Side-chain substitutions in a minibinder against the chaperone SycN

The target was the type III secretion chaperone SycN from Hyphomicrobiales, or possibly one domain of it, with this sequence: MASLSSAALVTVETFAGAMGLPARASADGSYAFRFARSGTLSITPASDDRVVMSLAWMPERRDASGPRQLLAAATHDPATGRYLHTGMAPDGSFVAAVNLDQRHLDLPTLDQWLRRLLDLRSAFG

The starting design was a minibinder of 63 residues: SKEEEIKLFIQKSKNFMKDVLGMSDEEIEEVLEENAKIDEEKNEVSILFTYKGKEWGFLYPYQ

Structure prediction before any mutation:
């Protein structure tokens, strides 16, 4: 089972504290932070070196424009060198996610990607 | 074109399966072979599958 390094845990705890939220791990080692209007942010260890940061939300509308907009949003981000992934969960929720290097996980990186994920989410109304 | 949109959807779905879900290349190809479907009456392509006890769905209404 993958887990966060000691340094990454400290970073995630500090990040949670800056948001005024508790940092409690689930059984799978992930951390979830619920936002009232934006969805659920998760930080999930994927391997010894990798962590996935994701935002999941339930779209208000079920027409075809949402899935098309979501697919179009998945792209390589040249500023960060990371691929922004998008997808749908089986319950119909939309997911945006990025795979990050756990060894360089720091507060500026988490803040940058939180802002990017929230900006993406806001485009969906 | 229709074919180009479907190929793009498939590739982006594969990227998600690999980087977000942690699936191997072999697992991804098996899922695509068994579950990727084109519904030409609705102009939709979908990939619906179960991985590690959870159900996943990718759906795209193409032009």
């Amino acid at each position: 089972m993958a887990s966060l390094s000691s340094a990454a845990l400290v970073t995630v705890e500090t990040f949670a504290g800056a948001m005024g939220l508790p940092a409690r791990a689930s059984a799978d080692g992930s951390y979830a932070f619920r936002f009232a209007r934006s969805g659920t942010l998760s930080i999930t260890p994927a391997s010894d070196d990798r962590v996935v940061m994701s935002l999941a939300w339930m779209p208000e509308r079920r027409d075809a424009s949402g899935p098309r907009q979501l697919l179009a949003a998945a792209t390589h981000d040249p500023a960060t060198g990371r691929y922004l992934h998008t997808g749908m969960a089986p319950d119909g929720s939309f997911v945006a996610a990025v795979n990050l290097d756990q060894r360089h996980l720091d507060l500026p990186t988490l803040d940058q990607w939180l802002r990017r994920l929230l900006d993406l989410r806001s485009a969906f109304g | 074109s229709k074919e180009e949109e479907i190929k793009l959807f498939i590739q982006k779905s594969k990227n998600f399966m690999k980087d977000v879900l942690g699936m191997s290349d072999e697992e991804i190809e098996e899922v695509l072979e068994e579950n990727a479907k084109i519904d030409e009456e609705k102009n939709e392509v979908s990939i619906l599958f179960t991985y590690k006890g959870k159900e996943w769905g990718f759906l795209y209404p193409y032009q």

Nothing described here was made or assayed, and all structures and effects on binding are predictions.

The site combined a helical stretch of the target, around Pro67, Arg68 and Leu71, with a sheet surface that included His85, Thr86 and Gly87. From the binder's first helix, Phe9 and Lys12 lay against target Leu71, while Phe16, Asp19 and Val20 met the sheet. The binder's third strand set Phe58 against target Gly87, and Tyr60 and Pro61 against the target helix. Each mutant was compared with the parent sequence, meaning the best design up to that point, and every substitution was in the binder.

Glu55Asn was predicted to be neutral. Glu55, in the third strand, only grazed target Pro90, and the shorter, uncharged asparagine found no lasting partner. The hydrogen bond from the backbone of binder Pro61 to target Arg68 also disappeared, at no evident net cost.

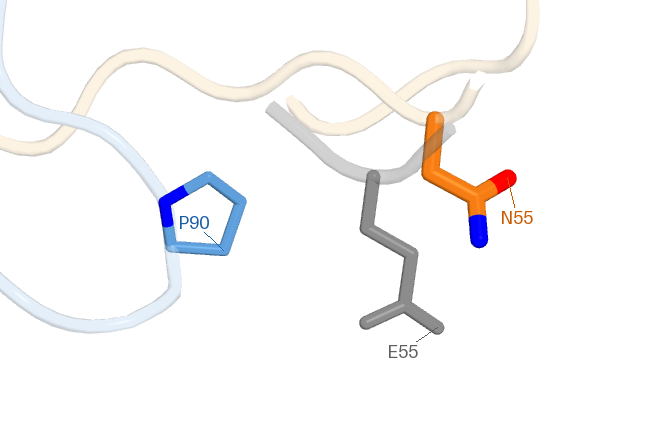
Glu55Asn is shown beside target Pro90, with the old side chain in gray, the new one in orange and target residues in blue. In every panel, a dashed line is a polar contact in that particular model; the description keeps to bonds found in a majority of the models.

Pro61Val scored below the parent sequence. The proline, in the same strand, had rested against target Ala64 and Pro67 and hydrogen-bonded to Arg68 through its backbone. With valine, the binder could not be placed reliably. Proline's ring restricts the backbone, so it may have held this segment in a shape that suited the target helix.

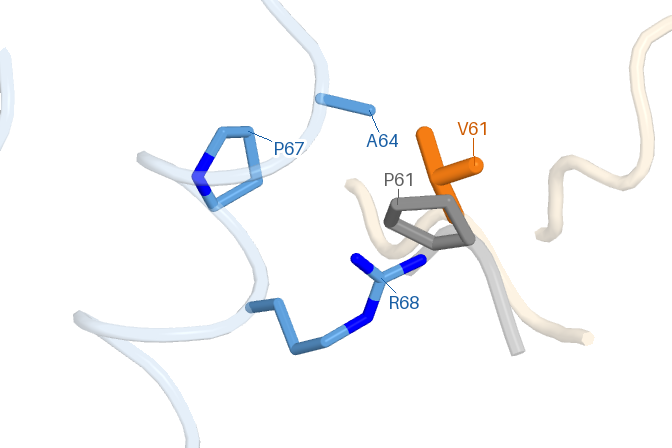
Pro61Val is shown with target Ala64, Pro67 and Arg68.

Asp19Ser was disfavored by the calculation. Asp19, in the first helix, had lain against target His85 and hydrogen-bonded to it, while its backbone bonded to Asn99. The mutant's position on the target was uncertain. Serine can form hydrogen bonds too, but perhaps lacked the reach or negative charge that suited the histidine.

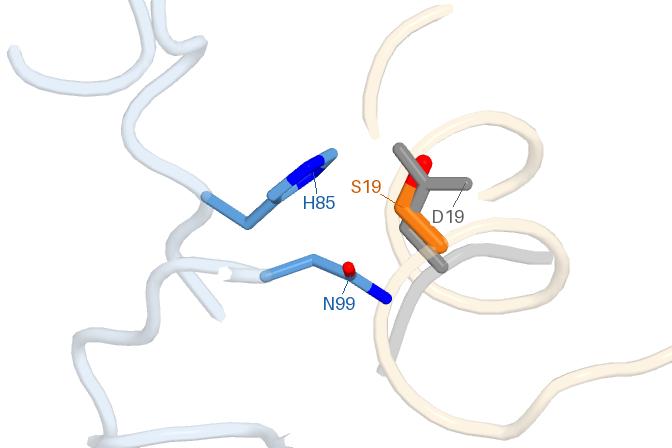
Asp19Ser is shown with target His85 and Asn99.

Gln63Leu scored level with the parent sequence. At the binder's C-terminus, glutamine and leucine both leaned on target Arg68, and the mutant added a hydrogen bond from the backbone of binder Tyr62 to that arginine. The glutamine's amide was apparently dispensable.

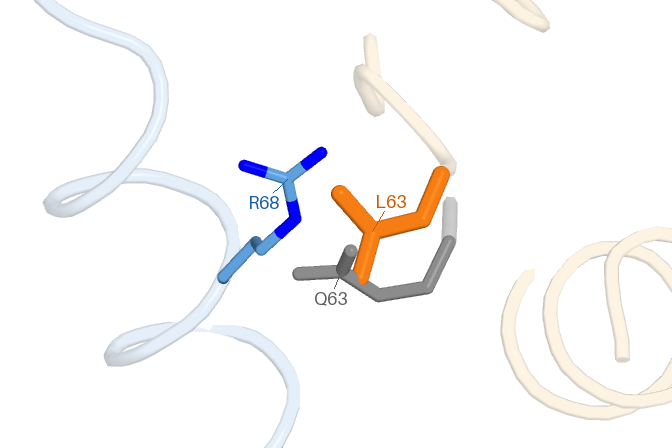
Gln63Leu is shown next to target Arg68.

Pro61Gln was predicted to be deleterious. In place of the proline's contacts with target Ala64, Pro67 and Arg68, there was no trustworthy binding arrangement. A flexible polar residue had now fared poorly here, as had a branched nonpolar one, which suggested that the ring itself mattered.

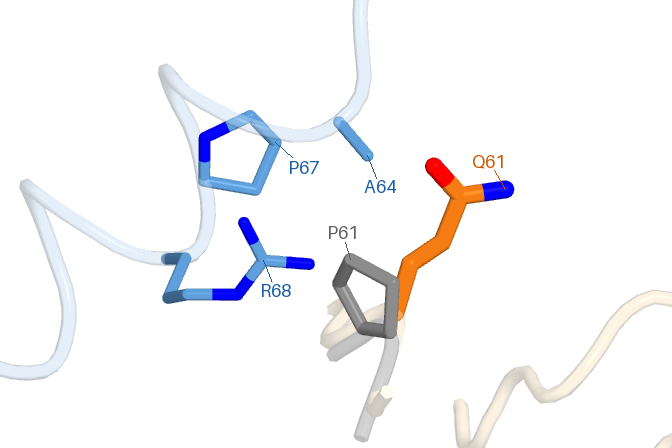
Pro61Gln is shown with target Ala64, Pro67 and Arg68.

Tyr60Val was expected to leave affinity about unchanged. The tyrosine, in the third strand, had covered target Arg68 and Leu71; valine kept both contacts and also met Pro67. A modest nonpolar side chain seemed sufficient against this part of the helix.

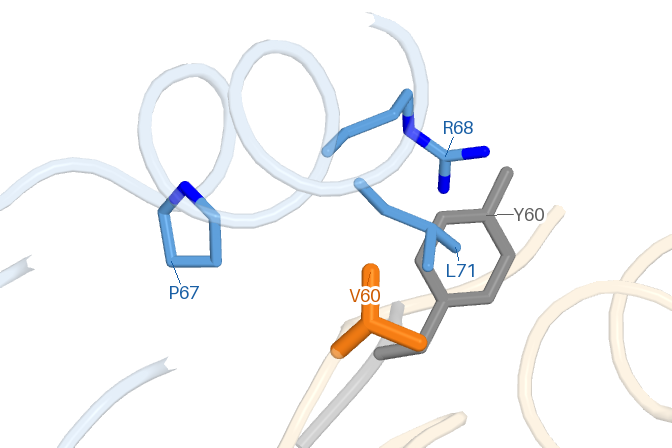
Tyr60Val is shown with target Pro67, Arg68 and Leu71.

For Glu55Tyr, the calculation showed no preference. The glutamate's slight contact with target Pro90 was gone, and the aromatic ring found no stable replacement. Elsewhere, binder Leu8 reached target Leu71 and binder Tyr60 reached Pro67, while binder Phe58 left Gly87, changes that may have offset one another.

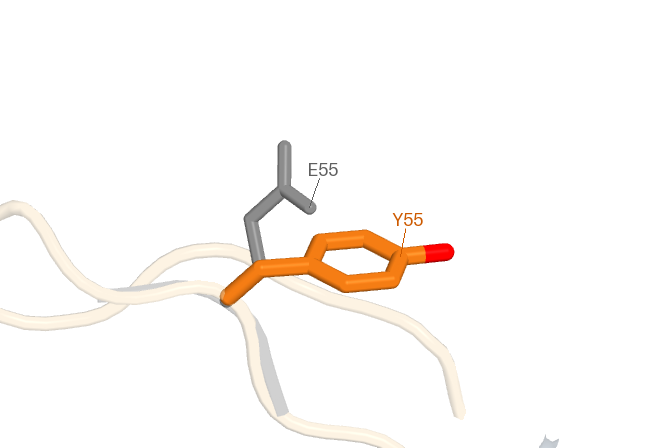
Glu55Tyr is shown with the old binder laid onto the new pose and no target residue near enough to draw.

Tyr62His was predicted to destabilize the complex. Tyr62, in the binder's terminal loop, had only brushed target Arg68, yet the histidine mutant could not be docked with certainty. So marginal a contact did not explain the result.

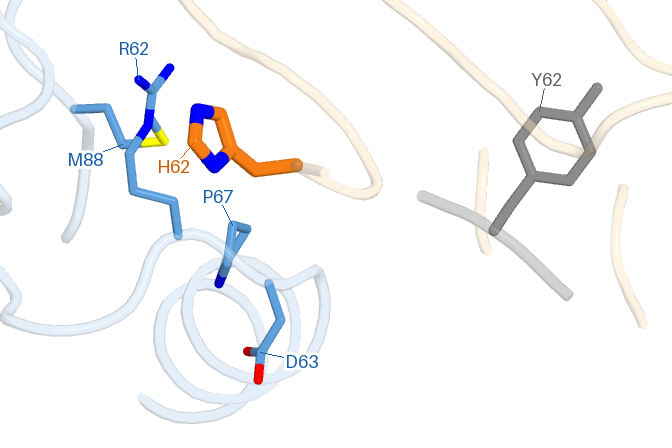
Tyr62His is shown with the mutant laid onto the earlier design's pose, near target Arg62, Asp63, Pro67 and Met88.

Asn15Leu scored above the parent sequence. The asparagine, in the first helix, had merely skimmed target Tyr83 and His85, whereas leucine settled against Tyr83. A nonpolar side chain probably suited the aromatic ring better than an amide did, and leucine also favors helices. Although binder Phe16 lost its contact with target Val95, the mutant became the parent sequence.

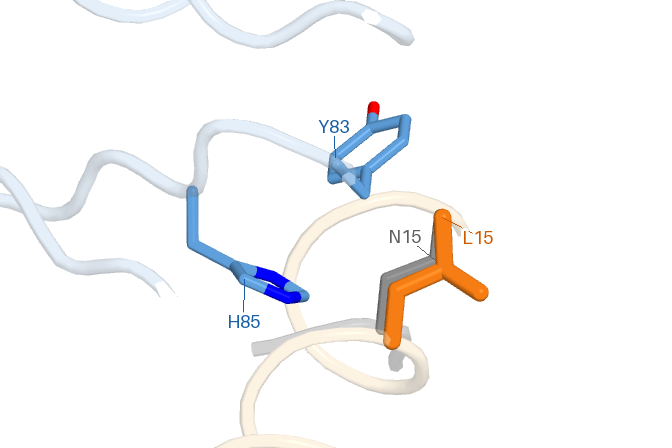
Asn15Leu is shown with target Tyr83 and His85.

Lys12Ile was expected to reduce affinity sharply. From the first helix, the lysine had stretched along target Leu71 and Ala74 and hydrogen-bonded to the backbone of both. The mutant had no dependable placement. Isoleucine is shorter and has no amino group to offer backbone carbonyls, which probably accounted for the loss.

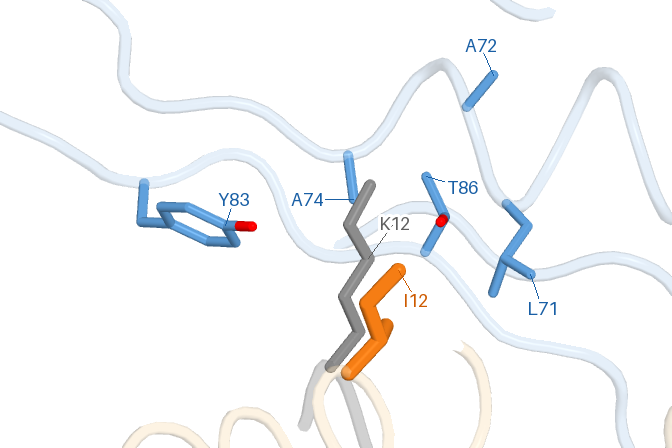
Lys12Ile is shown with target Leu71, Ala72, Ala74, Tyr83 and Thr86.

Asp19Thr scored far below the parent sequence. In that parent, the aspartate touched and hydrogen-bonded to both target His85 and Asn99; with threonine, the geometry of the complex was left in doubt. Neither small hydroxyl residue had stood in for aspartate, consistent with a need for the carboxylate.

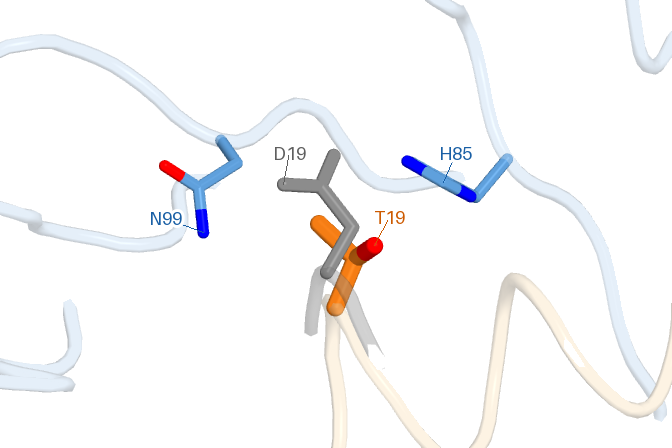
Asp19Thr is shown with target His85 and Asn99.

Gly57Asn was predicted to stabilize the complex substantially. The glycine, in the third strand, had made only glancing contact with target Met88, Ala89 and Pro90. Asparagine lay against Pro90 and formed a backbone-to-backbone hydrogen bond with Met88, and neighboring binder Phe58 now reached Met88 too. Since that bond did not use the side chain, replacing a flexible glycine may have helped by steadying the strand against the target's own. The substitution joined Asn15Leu in the parent sequence.

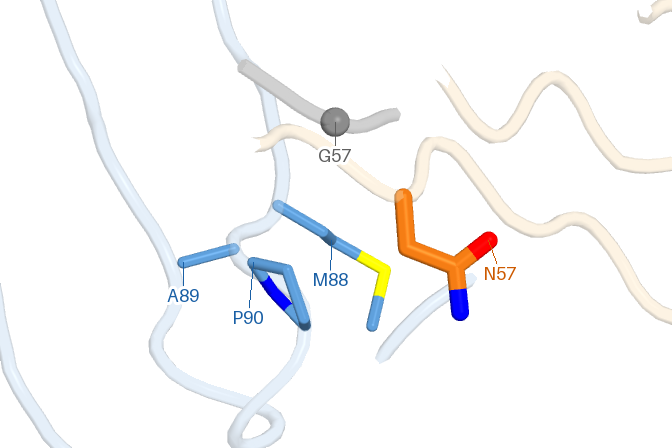
Gly57Asn is shown with target Met88, Ala89 and Pro90.

Phe16Leu was strongly disfavored by the calculation. The phenylalanine, in the first helix, had spanned target His85, Thr86 and Gly87, but leucine touched only His85, and the binder shifted. Binder Val20 traded target Ala97 for Val52, Glu55 left target Pro90, and Asn57 lost its bond to target Met88. New contacts, a salt bridge from binder Glu5 to target Arg68 and binder Leu8 against Leu71, did not compensate. Glycine leaves room on a sheet surface, which a broad ring probably filled better.

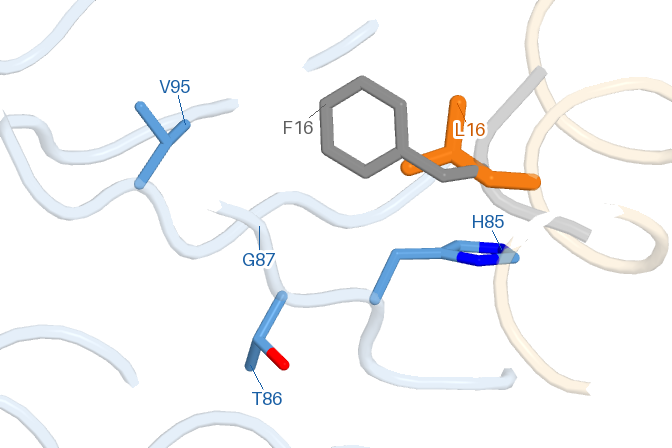
Phe16Leu is shown with target His85, Thr86, Gly87 and Val95.

Phe16His was predicted to be highly deleterious. Histidine likewise kept only target His85, and the binder moved, losing its hold on target Ala97 and Pro90 and the backbone bond to Met88. The same Glu5 and Leu8 contacts appeared, along with a bond from the backbone of binder Asp19 to target Arg50. A smaller, more polar ring was apparently not enough.

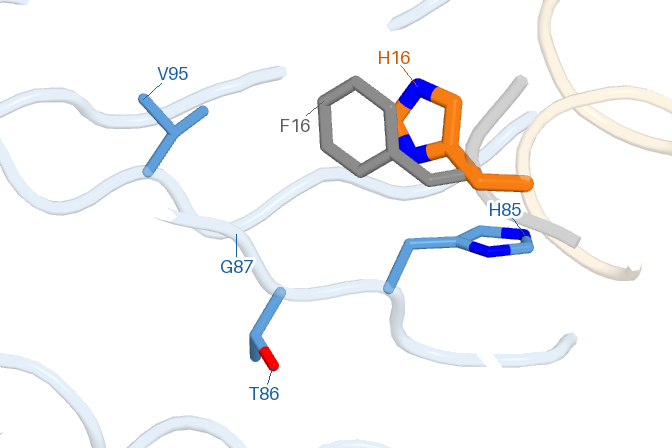
Phe16His is shown with target His85, Thr86, Gly87 and Val95.

Glu55Ser was expected to enhance affinity. In this parent the glutamate already rested on target Pro90, and serine did the same, so the contacts did not explain the gain. A small residue may have fitted more easily beside the proline, but asparagine and tyrosine had been tried before binder Asn57 was present and were not directly comparable. Glu55Ser was carried forward.

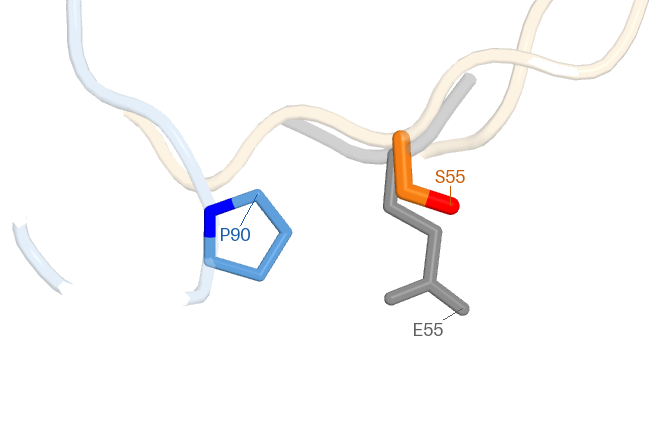
Glu55Ser is shown next to target Pro90.

Ser13Asn was predicted to be neutral. The serine, in the first helix, had no persistent target contact, and asparagine just reached target Leu71 and Thr86. Binder Asp19 lost its hydrogen bond to target His85 without a clear penalty, a hint that this bond alone did not explain the aspartate's value.

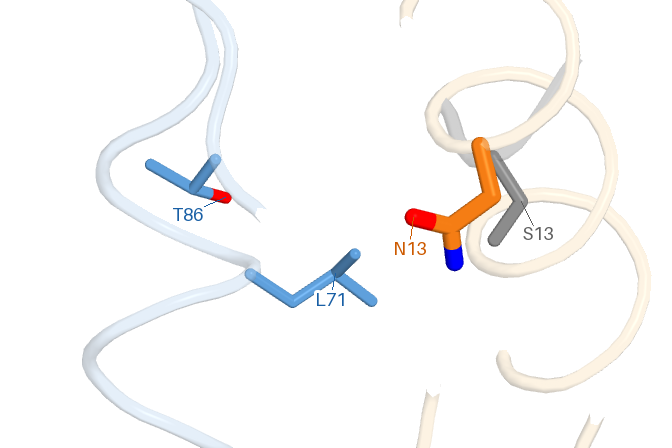
Ser13Asn is shown with target Leu71 and Thr86.

Glu40Asp scored about the same as the parent sequence. Neither residue engaged the target steadily from this binder loop, and the substitution preserved the charge.

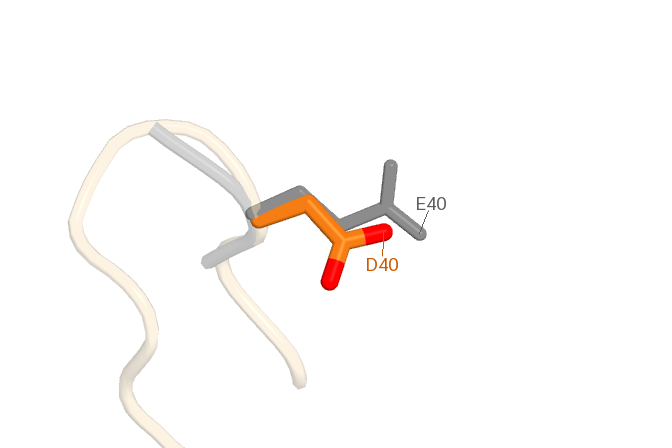
Glu40Asp is shown with no target residue close enough to draw.

Phe16Ser was predicted to destabilize the complex severely. Serine touched target His85 and hydrogen-bonded to it, but gave up Thr86 and Gly87. The binder shifted, again losing the contacts with target Ala97 and Pro90 and the backbone bond to Met88. Binder Leu8 gained target Leu71 and binder Asp19 gained bonds to Arg50 and Asn99, but these seemed a poor exchange for the ring's coverage of the sheet.

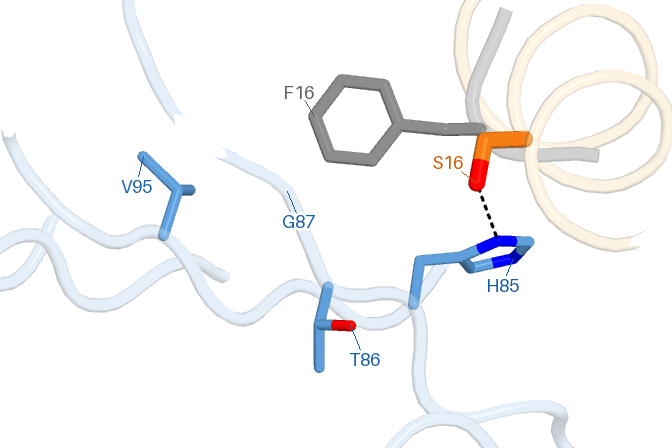
Phe16Ser is shown with target His85, Thr86, Gly87 and Val95.

The best design overall was Asn15Leu + Glu55Ser + Gly57Asn, which scored far above the starting design and had a confidently predicted interface. Its sequence was: SKEEEIKLFIQKSKLFMKDVLGMSDEEIEEVLEENAKIDEEKNEVSILFTYKGKSWNFLYPYQ

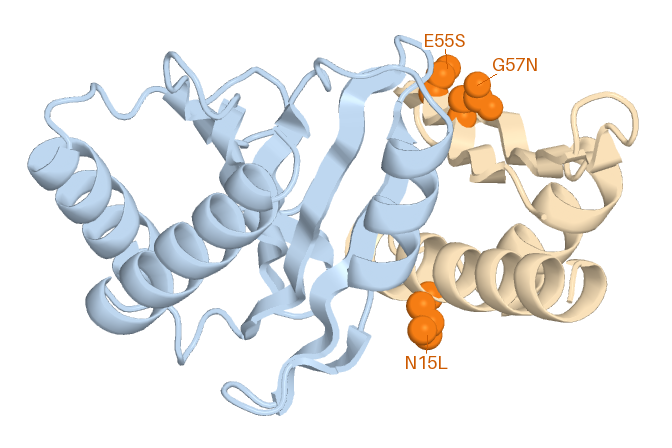
The whole final complex is shown with the target in pale blue, the binder in pale orange and side chains that differ from the start as orange spheres.

Taken together, the predictions favored a binder that engaged both the helix and the sheet of SycN. On the binder's first helix, they favored a large nonpolar ring at position 16 over target His85 to Gly87, a long hydrogen-bond donor at 12 for the backbone of Leu71 and Ala74, aspartate at 19 beside His85 and Asn99, and a nonpolar residue at 15 against Tyr83. Along the third strand, they favored asparagine at 57, bonded backbone to backbone with target Met88, serine at 55 beside Pro90, and proline at 61 against the target helix. Binder positions 13, 40, 60 and 63 tolerated the substitutions tried. The calculation argued against shrinking Phe16, replacing Lys12 with a branched hydrophobic residue, reducing Asp19 to a small alcohol, giving up the ring of Pro61, or exchanging Tyr62 for histidine.